# Reading a minibinder's interface with NusA

Our target is the probable transcription termination protein NusA from Candidatus Woesearchaeota, or possibly one domain of it: MAAKIKLDIETMKCISLFGKITKVTAKDCFKQDKKLIFIVDEGKAGMAVGKKGANIKKLEKLLNKKVKIIEQSDDLIEFVKNVIYPLKAKEISENEGIVTIVPIDNKTRGYLIGREASNLRNYEEVVKRYFDIEELKVSQS

Our starting design is a 69-residue helical minibinder: NEEEEAFEKLKEILEEMKEAVIEGDEEEYDKLESKFLKKVQVAKDNEEMMEEIQELYIQVLDLVEEKQQ

Predicted starting complex, target first:
């Protein structure tokens, strides 16, 4: 179930540049904190990132912003894995709208949550853009 | 009425972009897209018209993605 995409003019310019650099059409682009998030179709993230991240490096230079590329998925659990990448979870489950991430260790738990839960809230915002969930939680490892 | 005229021209450009995608004419597509992005900047103040333009632009992007597969 795809969210309704809202593309302002600045977003359209970012998507245009993304396509020219990566040869992958972004399905969505939005700003989160100080970075730009690009959503690409399932299976397209590798091509979009480029060898050794060359495309991301060029995009970041041209946009003067950090860039994150997230692979879309129709499966909620798989999408959450994509959203938190490169962080790894031991397990991700959903029950009655609550998605729980079991971190691989305490260090990862800290990164997933971030200062004042800022990272967790950011991940939740991305997931809620595409899936109707109540909450994203990080459990103990 | 200048706003409506700009809106109609934006829709024309988007149709030409779709045609360029269908024909595989990347050079024409890039030219039209640059023209679109410049012209949409001028017409940005009407929220309802811009929402329609956004939807049409997304249709163009979907077509581009389809042709790349």
């Amino acid at each position: 179930m795809a969210a309704k995409i809202k593309l302002d003019i600045e977003t359209m310019k970012c998507i245009s540049l993304f396509g020219k650099i990566t040869k992958v059409t972004a399905k969505d682009c939005f700003k989160q904190d100080k970075k730009l998030i690009f959503i690409v179709d399932e299976g397209k993230a590798g091509m979009a990132v480029g060898k050794k991240g060359a495309n991301i490096k060029k995009l970041e230079k041209l946009l003067n912003k950090k860039v994150k590329i997230i692979e879309q998925s129709d499966d909620l659990i798989e999408f959450v894995k994509n959203v938190i990448y490169p962080l790894k979870a031991k397990e991700i489950s959903e029950n009655e709208g609550i998605v729980t991430i079991v971190p691989i260790d305490n260090k990862t738990r800290g990164y997933l949550i971030g200062r004042e839960a800022s990272n967790l809230r950011n991940y939740e915002e991305v997931v809620k853009r595409y899936f109707d969930i109540e909450e994203l939680k990080v459990s103990q490892s | 009425n200048e706003e409506e005229e700009a809106f109609e021209k934006l829709k024309e450009i988007l149709e030409e972009m779709k045609e360029a995608v269908i024909e595989g004419d990347e050079e024409e597509y890039d030219k039209l897209e640059s023209k679109f992005l410049k012209k949409v900047q001028v017409a940005k103040d009407n929220e309802e018209m811009m929402e329609e333009i956004q939807e049409l632009y997304i249709q163009v992007l979907d077509l581009v993605e389809e042709k790349q597969q």

The target site combines greasy side chains (L7, I9, M12, I15) with many lysines, including K4, K13, K20 and K27. All structures and binding effects here are computed, not measured, and may be mistaken. Each variant builds on the best design so far, and arrows mark binder substitutions.

## Variant 1

We begin with L37→N and V40→I in the binder's second helix, and M50→F and D62→N in its third. The starting design has no reliable placement, so we have no old contacts.

This variant is predicted to be a weaker binder. It also lacks a placement, leaving the result unexplained.

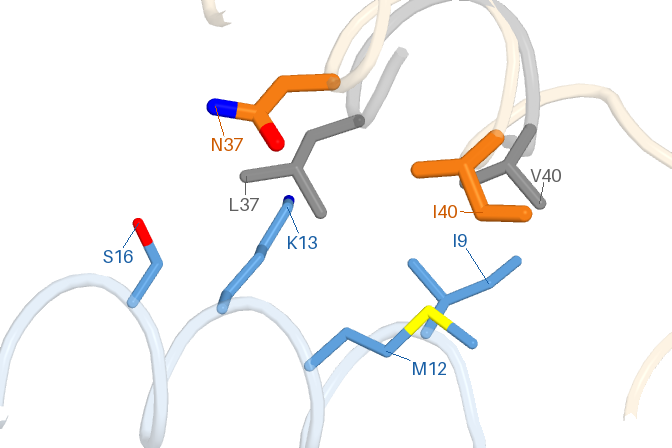
L37→N and V40→I near target I9, M12, K13 and S16, with old side chains gray, new ones orange and target residues blue. Throughout, dashed lines are the polar contacts of just the one model drawn; only those that persist from model to model count as bonds in the text.

## Variant 2

From the same unplaced start, take K35→E, L37→F and Q54→K.

With these in place, predicted binding is stronger, and we keep all three. A defined pose appears: F37 lies against target M12, K13 and S16, while K54 rests on target L7 and hydrogen-bonds to its backbone. E35 has no lasting partner. The broad ring plausibly covers methionine and lysine's carbon chain well, though we cannot apportion credit.

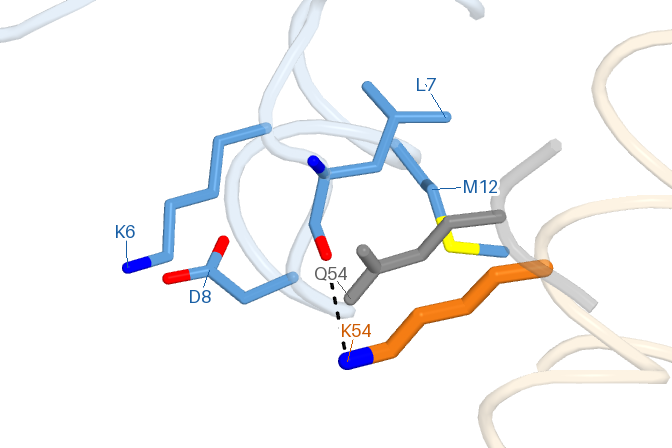
Q54→K beside target K6, L7, D8 and M12.

## Variant 3

Next come E33→L and F37→H. E33 hydrogen-bonds to target S16 and forms a salt bridge with target K20, while F37 covers target M12, K13 and S16.

Interaction is predicted to be strongly disfavoured, and the pose dissolves. Leucine cannot make glutamate's polar bonds, and histidine is probably a poorer cover for methionine.

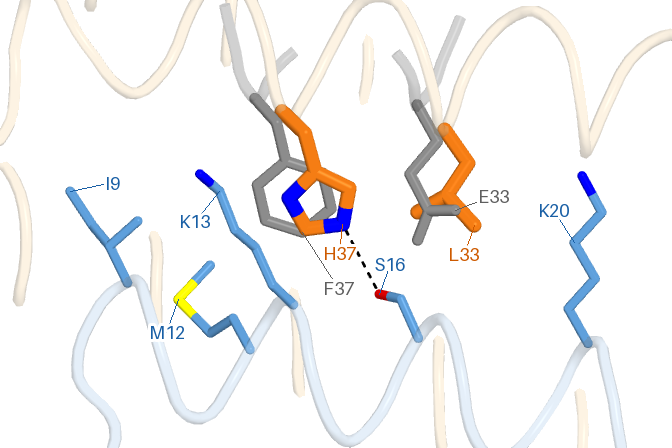
F37→H and E33→L with target M12, K13, S16 and K20.

## Variant 4

Consider K9→R, Q41→E and I53→T. Only Q41 reaches the target, grazing I9 and K13.

Once these are adopted, the binder is expected to bind more tightly, so they stay. E41 forms a salt bridge with target K13, a plausible contributor, while R9 and T53 make no steady contact.

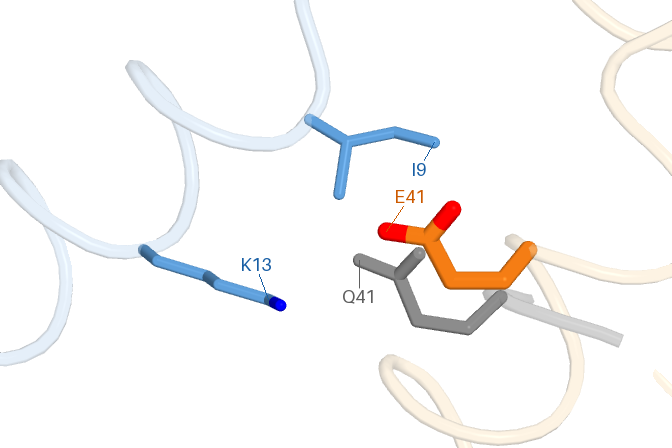
Q41→E beside target I9 and K13.

## Variant 5

In the third helix, take E55→S, Y57→L and I58→L. E55 has no regular partner, Y57 touches target M12, and I58 touches target L7.

These substitutions weaken predicted affinity. L57 keeps M12, but the binder shifts: L58 meets target I15, K54 trades target L7 for M12, and E51 approaches the like-charged target D8. That repulsion may contribute.

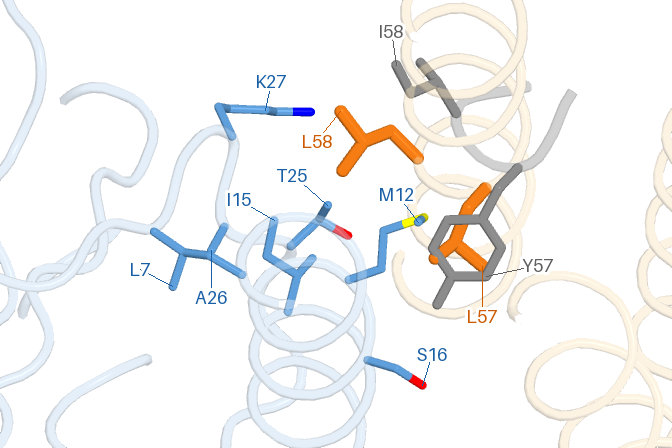
I58→L and Y57→L with target L7, M12 and I15.

## Variant 6

Now we have F37→L, E41→Q, I58→K and E65→D. F37 covers the target's M12 patch, E41 pairs with its K13, and I58 meets its L7. E65 touches target T25 and pairs with target K27, but sits near the acidic target D41.

Modelled association deteriorates sharply, with no dependable pose. Losing the ring and a charge pair, and putting a charge beside leucine, could all matter.

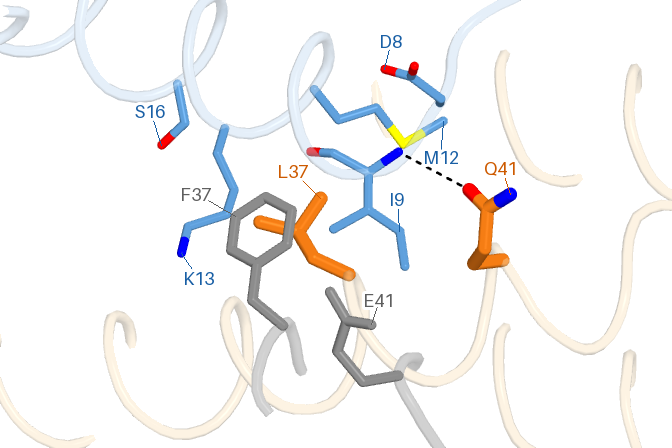
F37→L and E41→Q with target I9, M12, K13 and S16.

## Variant 7

Take F37→M, V40→I and E41→K, whose old side chains meet target M12, I9 and K13, respectively, among their partners.

This variant is a much weaker binder in prediction, and cannot be placed reliably. Lysine at 41 would likely repel target K13, and flexible methionine may replace a flat ring poorly.

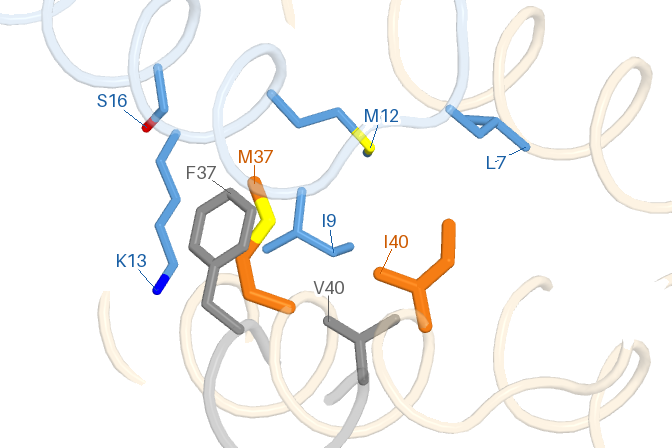
F37→M and V40→I with target I9, M12, K13 and S16.

## Variant 8

Here the pair is V40→A and E65→Q. V40 rests on target I9, and E65 lies by target T25, K27 and D41.

With both in place, computed binding is weaker. A40 still touches I9, and Q65 hydrogen-bonds to T25. In this pose, losing the K27 salt bridge may outweigh escaping D41.

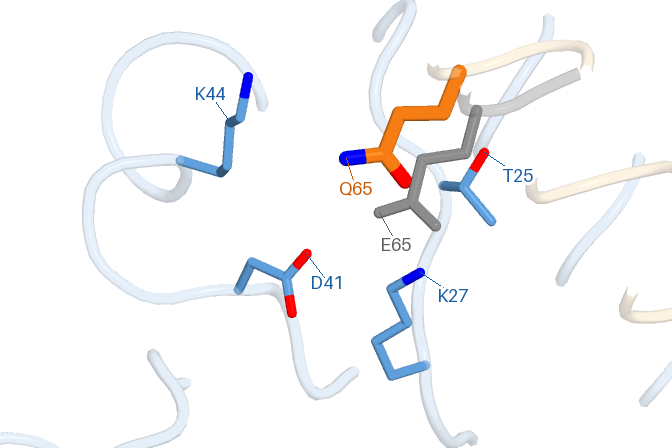
E65→Q with target T25, K27, D41 and K44.

## Variant 9

We turn to V40→I, E41→P, Y57→E and E65→I. The old residues touch target I9, K13, M12 and K27, respectively.

Interaction is expected to be heavily disfavoured, and no clear pose survives. Proline may distort the helix, charge suits methionine poorly, and the glutamates at 41 and 65 are gone.

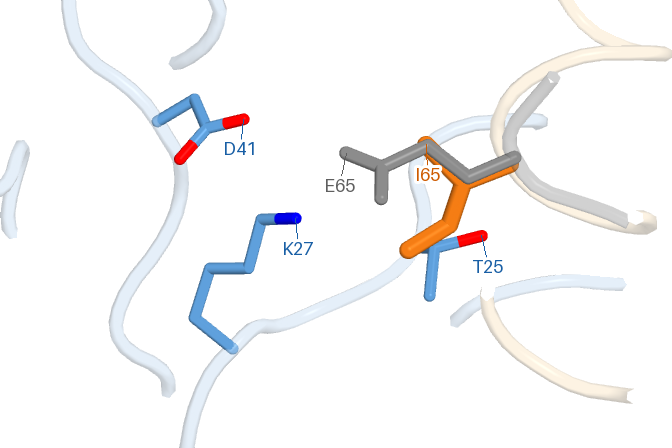
E65→I, laid onto the earlier pose, with target T25, K27 and D41.

## Variant 10

Next are E26→Q, F37→E, E41→Q and L61→T. E26 has no steady partner, F37 and E41 meet the target around M12 and K13, and L61 leans on target I15.

With these adopted, the binder is predicted to bind far more loosely, without a settled position. Polar replacements at 37 and 61 probably strip away hydrophobic contact.

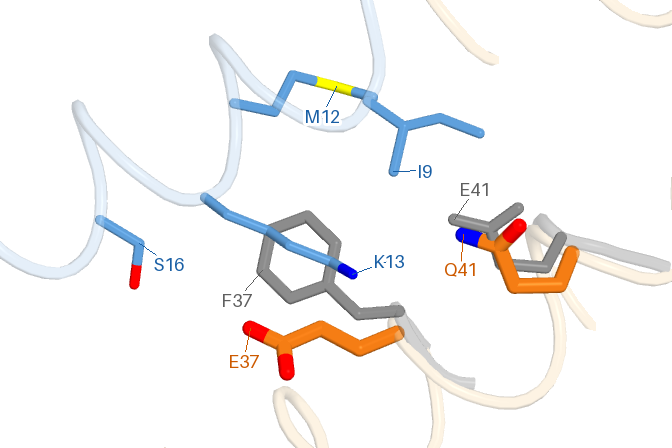
F37→E and E41→Q, laid onto the earlier pose, with target I9, M12, K13 and S16.

## Variant 11

Consider E33→P, F37→Y and E65→M. The glutamates pair with target K20 and K27, and F37 covers target M12.

Predicted affinity falls steeply, and the placement becomes uncertain. Tyrosine adds only a hydroxyl, but with a helical proline and lost charge pairs alongside, we cannot single it out.

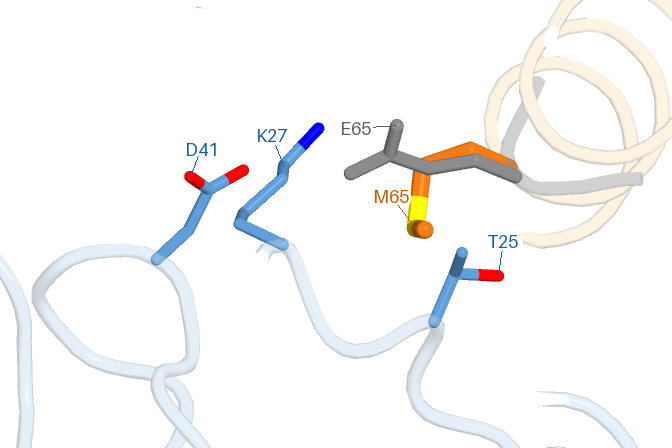
E65→M, laid onto the earlier pose, with target T25, K27 and D41.

## Variant 12

Now come Y57→V, I58→A and L61→V, at residues touching target M12, L7 and I15, respectively.

Association seems to deteriorate greatly in the model, which finds no convincing pose. Every side chain shrinks, so together they probably fall short of the target's greasy surface.

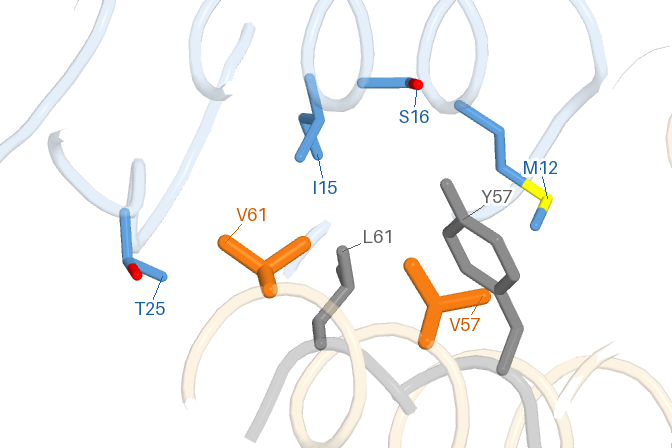
Y57→V and L61→V with target M12, I15, S16 and T25.

## Variant 13

Take V40→A, A43→V, Y57→L and E65→Q. V40 touches target I9, A43 has no steady partner, Y57 touches target M12, and E65 pairs with target K27.

This variant is predicted to be a stronger binder, and all four substitutions carry forward. A40 and L57 keep their partners, and V43 gains none. The pose shifts: Q65 hydrogen-bonds to the target's G19 backbone and lies against its K23, I58 moves from target L7 to K27, and K54 reaches target M12.

Notice that three of these substitutions appear in variants 5 and 8, both predicted weaker. Their value seems to depend on their company, perhaps through this repositioning.

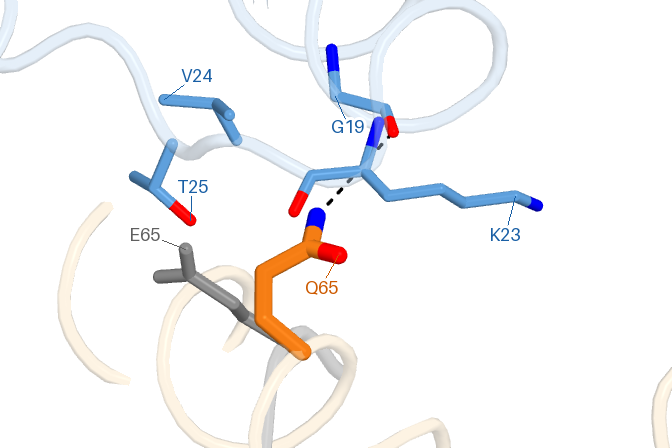
E65→Q with target G19, K23, V24 and T25, the old binder laid onto the new pose.

## Variant 14

Here we have E33→N and F37→V. E33 still bonds to target S16 and K20, and F37 covers target M12 and K13.

With these in place, predicted binding is far weaker and the pose is lost. Both replacements probably lack reach, and asparagine also lacks the charge.

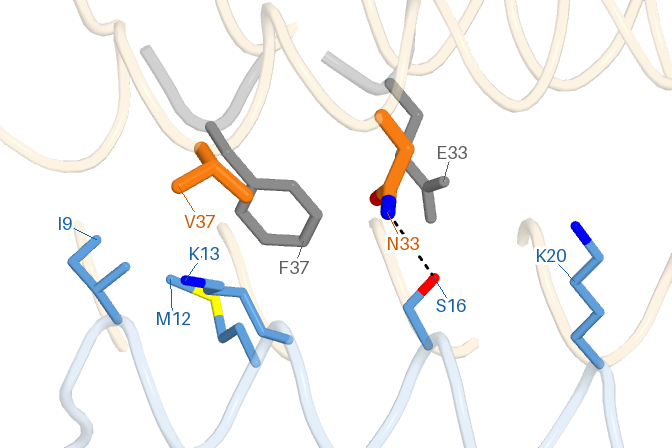
F37→V and E33→N with target M12, K13, S16 and K20.

## Variant 15

Next come A40→Y, D45→M and D62→H. A40 touches target I9, loop residue D45 brushes target I5, and D62 hydrogen-bonds to target T25 and pairs with target K27.

Interaction is strongly disfavoured in the prediction, leaving no trustworthy pose. Tyrosine may crowd I9, while histidine gives up the charge that complements K27.

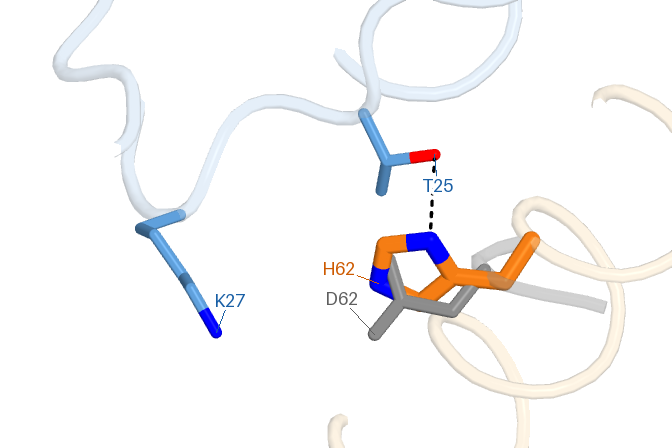
D62→H beside target T25 and K27.

## Variant 16

Consider K54→M and L57→Y. Both old residues touch target M12, and K54 also pairs with target D28 near the like-charged target R129.

With these adopted, the binder is expected to bind more loosely. M54 touches target L7 and M12, and Y57 keeps M12, but the pose shifts and I58 leaves target K27. Losing the D28 salt bridge may contribute.

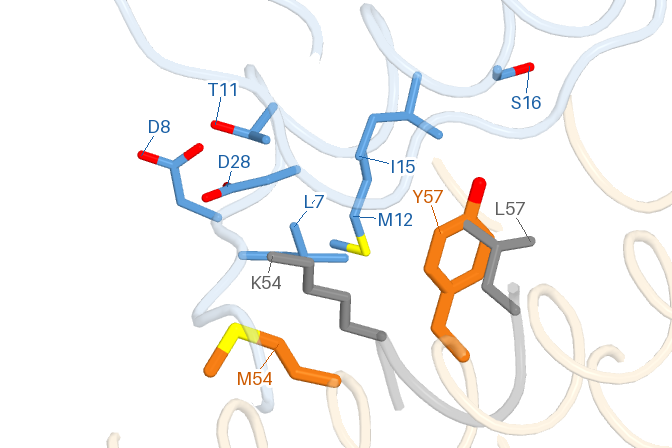
K54→M and L57→Y with target L7, M12, I15 and D28.

## Variant 17

Now take F37→L, T53→V and Q65→D. F37 covers target M12 and K13, T53 skims M12, and Q65 reaches target G19 and K23.

These greatly weaken predicted affinity, and no firm placement remains. The missing ring is again a suspect, and aspartate is shorter than glutamine and lacks its hydrogen-bond donor.

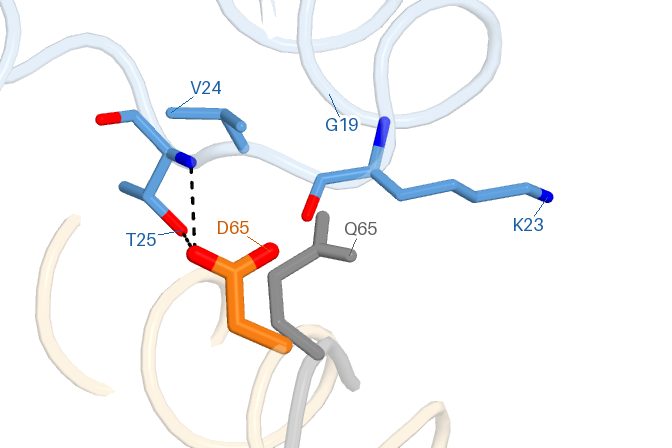
Q65→D with target G19, K23, V24 and T25.

## Variant 18

We turn to D30→L, E41→F and Q68→N. D30 and Q68 graze target K20 and K23, respectively, while E41 now rests on target I9.

Modelled association deteriorates sharply. Yet each replacement keeps its partner, while Q65 leaves target G19 and K23 for the T25 backbone. The contacts do not explain so large a drop.

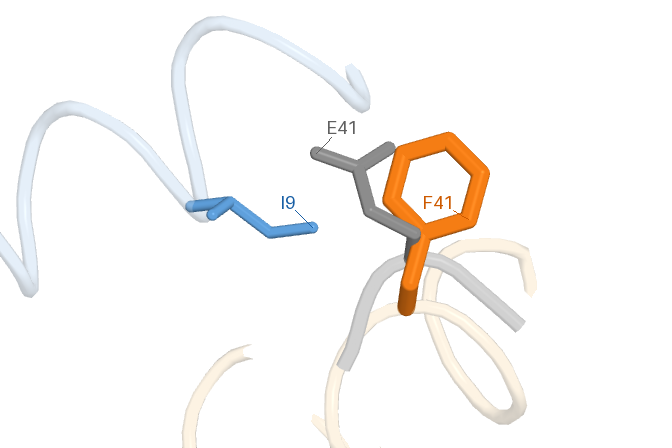
E41→F beside target I9.

## Variant 19

Consider D30→N and E47→Q. D30 lightly touches target K20, and E47 forms a salt bridge with target K4.

This variant is predicted to be a stronger binder, and we keep both substitutions. N30 has no steady contact, while Q47 lies against target K6 and hydrogen-bonds to the target's L7 backbone. K54 gains target I15, though F36 and L57 leave target M12. The backbone bond may more than repay the lost salt bridge.

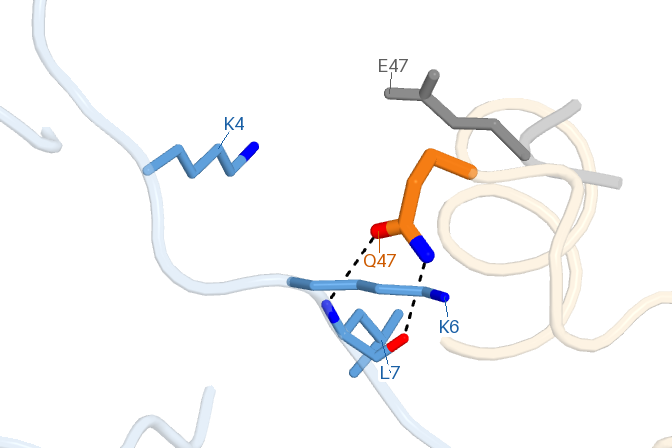
E47→Q with target K4, K6 and L7.

## What this target wants

The best design overall combines the substitutions of variants 2, 4, 13 and 19: NEEEEAFERLKEILEEMKEAVIEGDEEEYNKLESEFFKKAEVVKDNQEMMEETKELLIQVLDLVQEKQQ

Its interface is confidently modelled, and its predicted binding is far better than the starting design's.

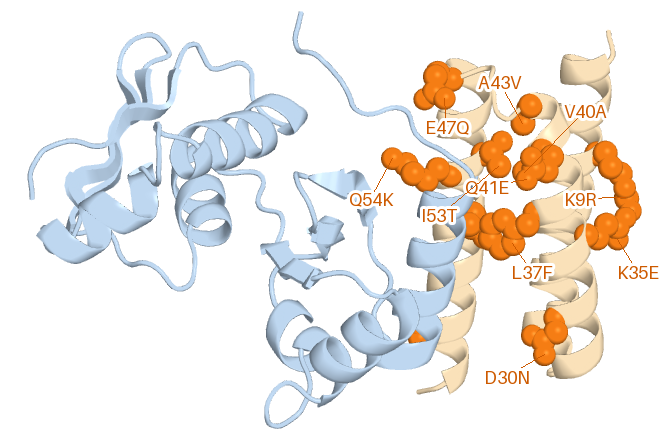
The final complex, with the target pale blue, the binder pale orange and side chains differing from the start as orange spheres.

The predictions favor a hydrophobic centre: binder F37 on target M12 and K13, M50 across target L7 to M12, L61 on target I15, and I58 against target K27. Every replacement of F37 comes with a lost pose, though none is tested alone. Beside target I9, they favor a small residue at binder position 40.

Around that centre, they favor complementary charges: binder E33, E51 and D62 facing target K20, K4 and K27, and binder K54 facing target D28. Glutamines at binder positions 47 and 65 suit the target's exposed backbone in the final pose.

They argue against shrinking the hydrophobic side chains together, putting prolines in the binder's second helix, adding bulk at 40, or placing lysine or phenylalanine at 41. Since the substitutions all come in groups, these preferences remain inferences.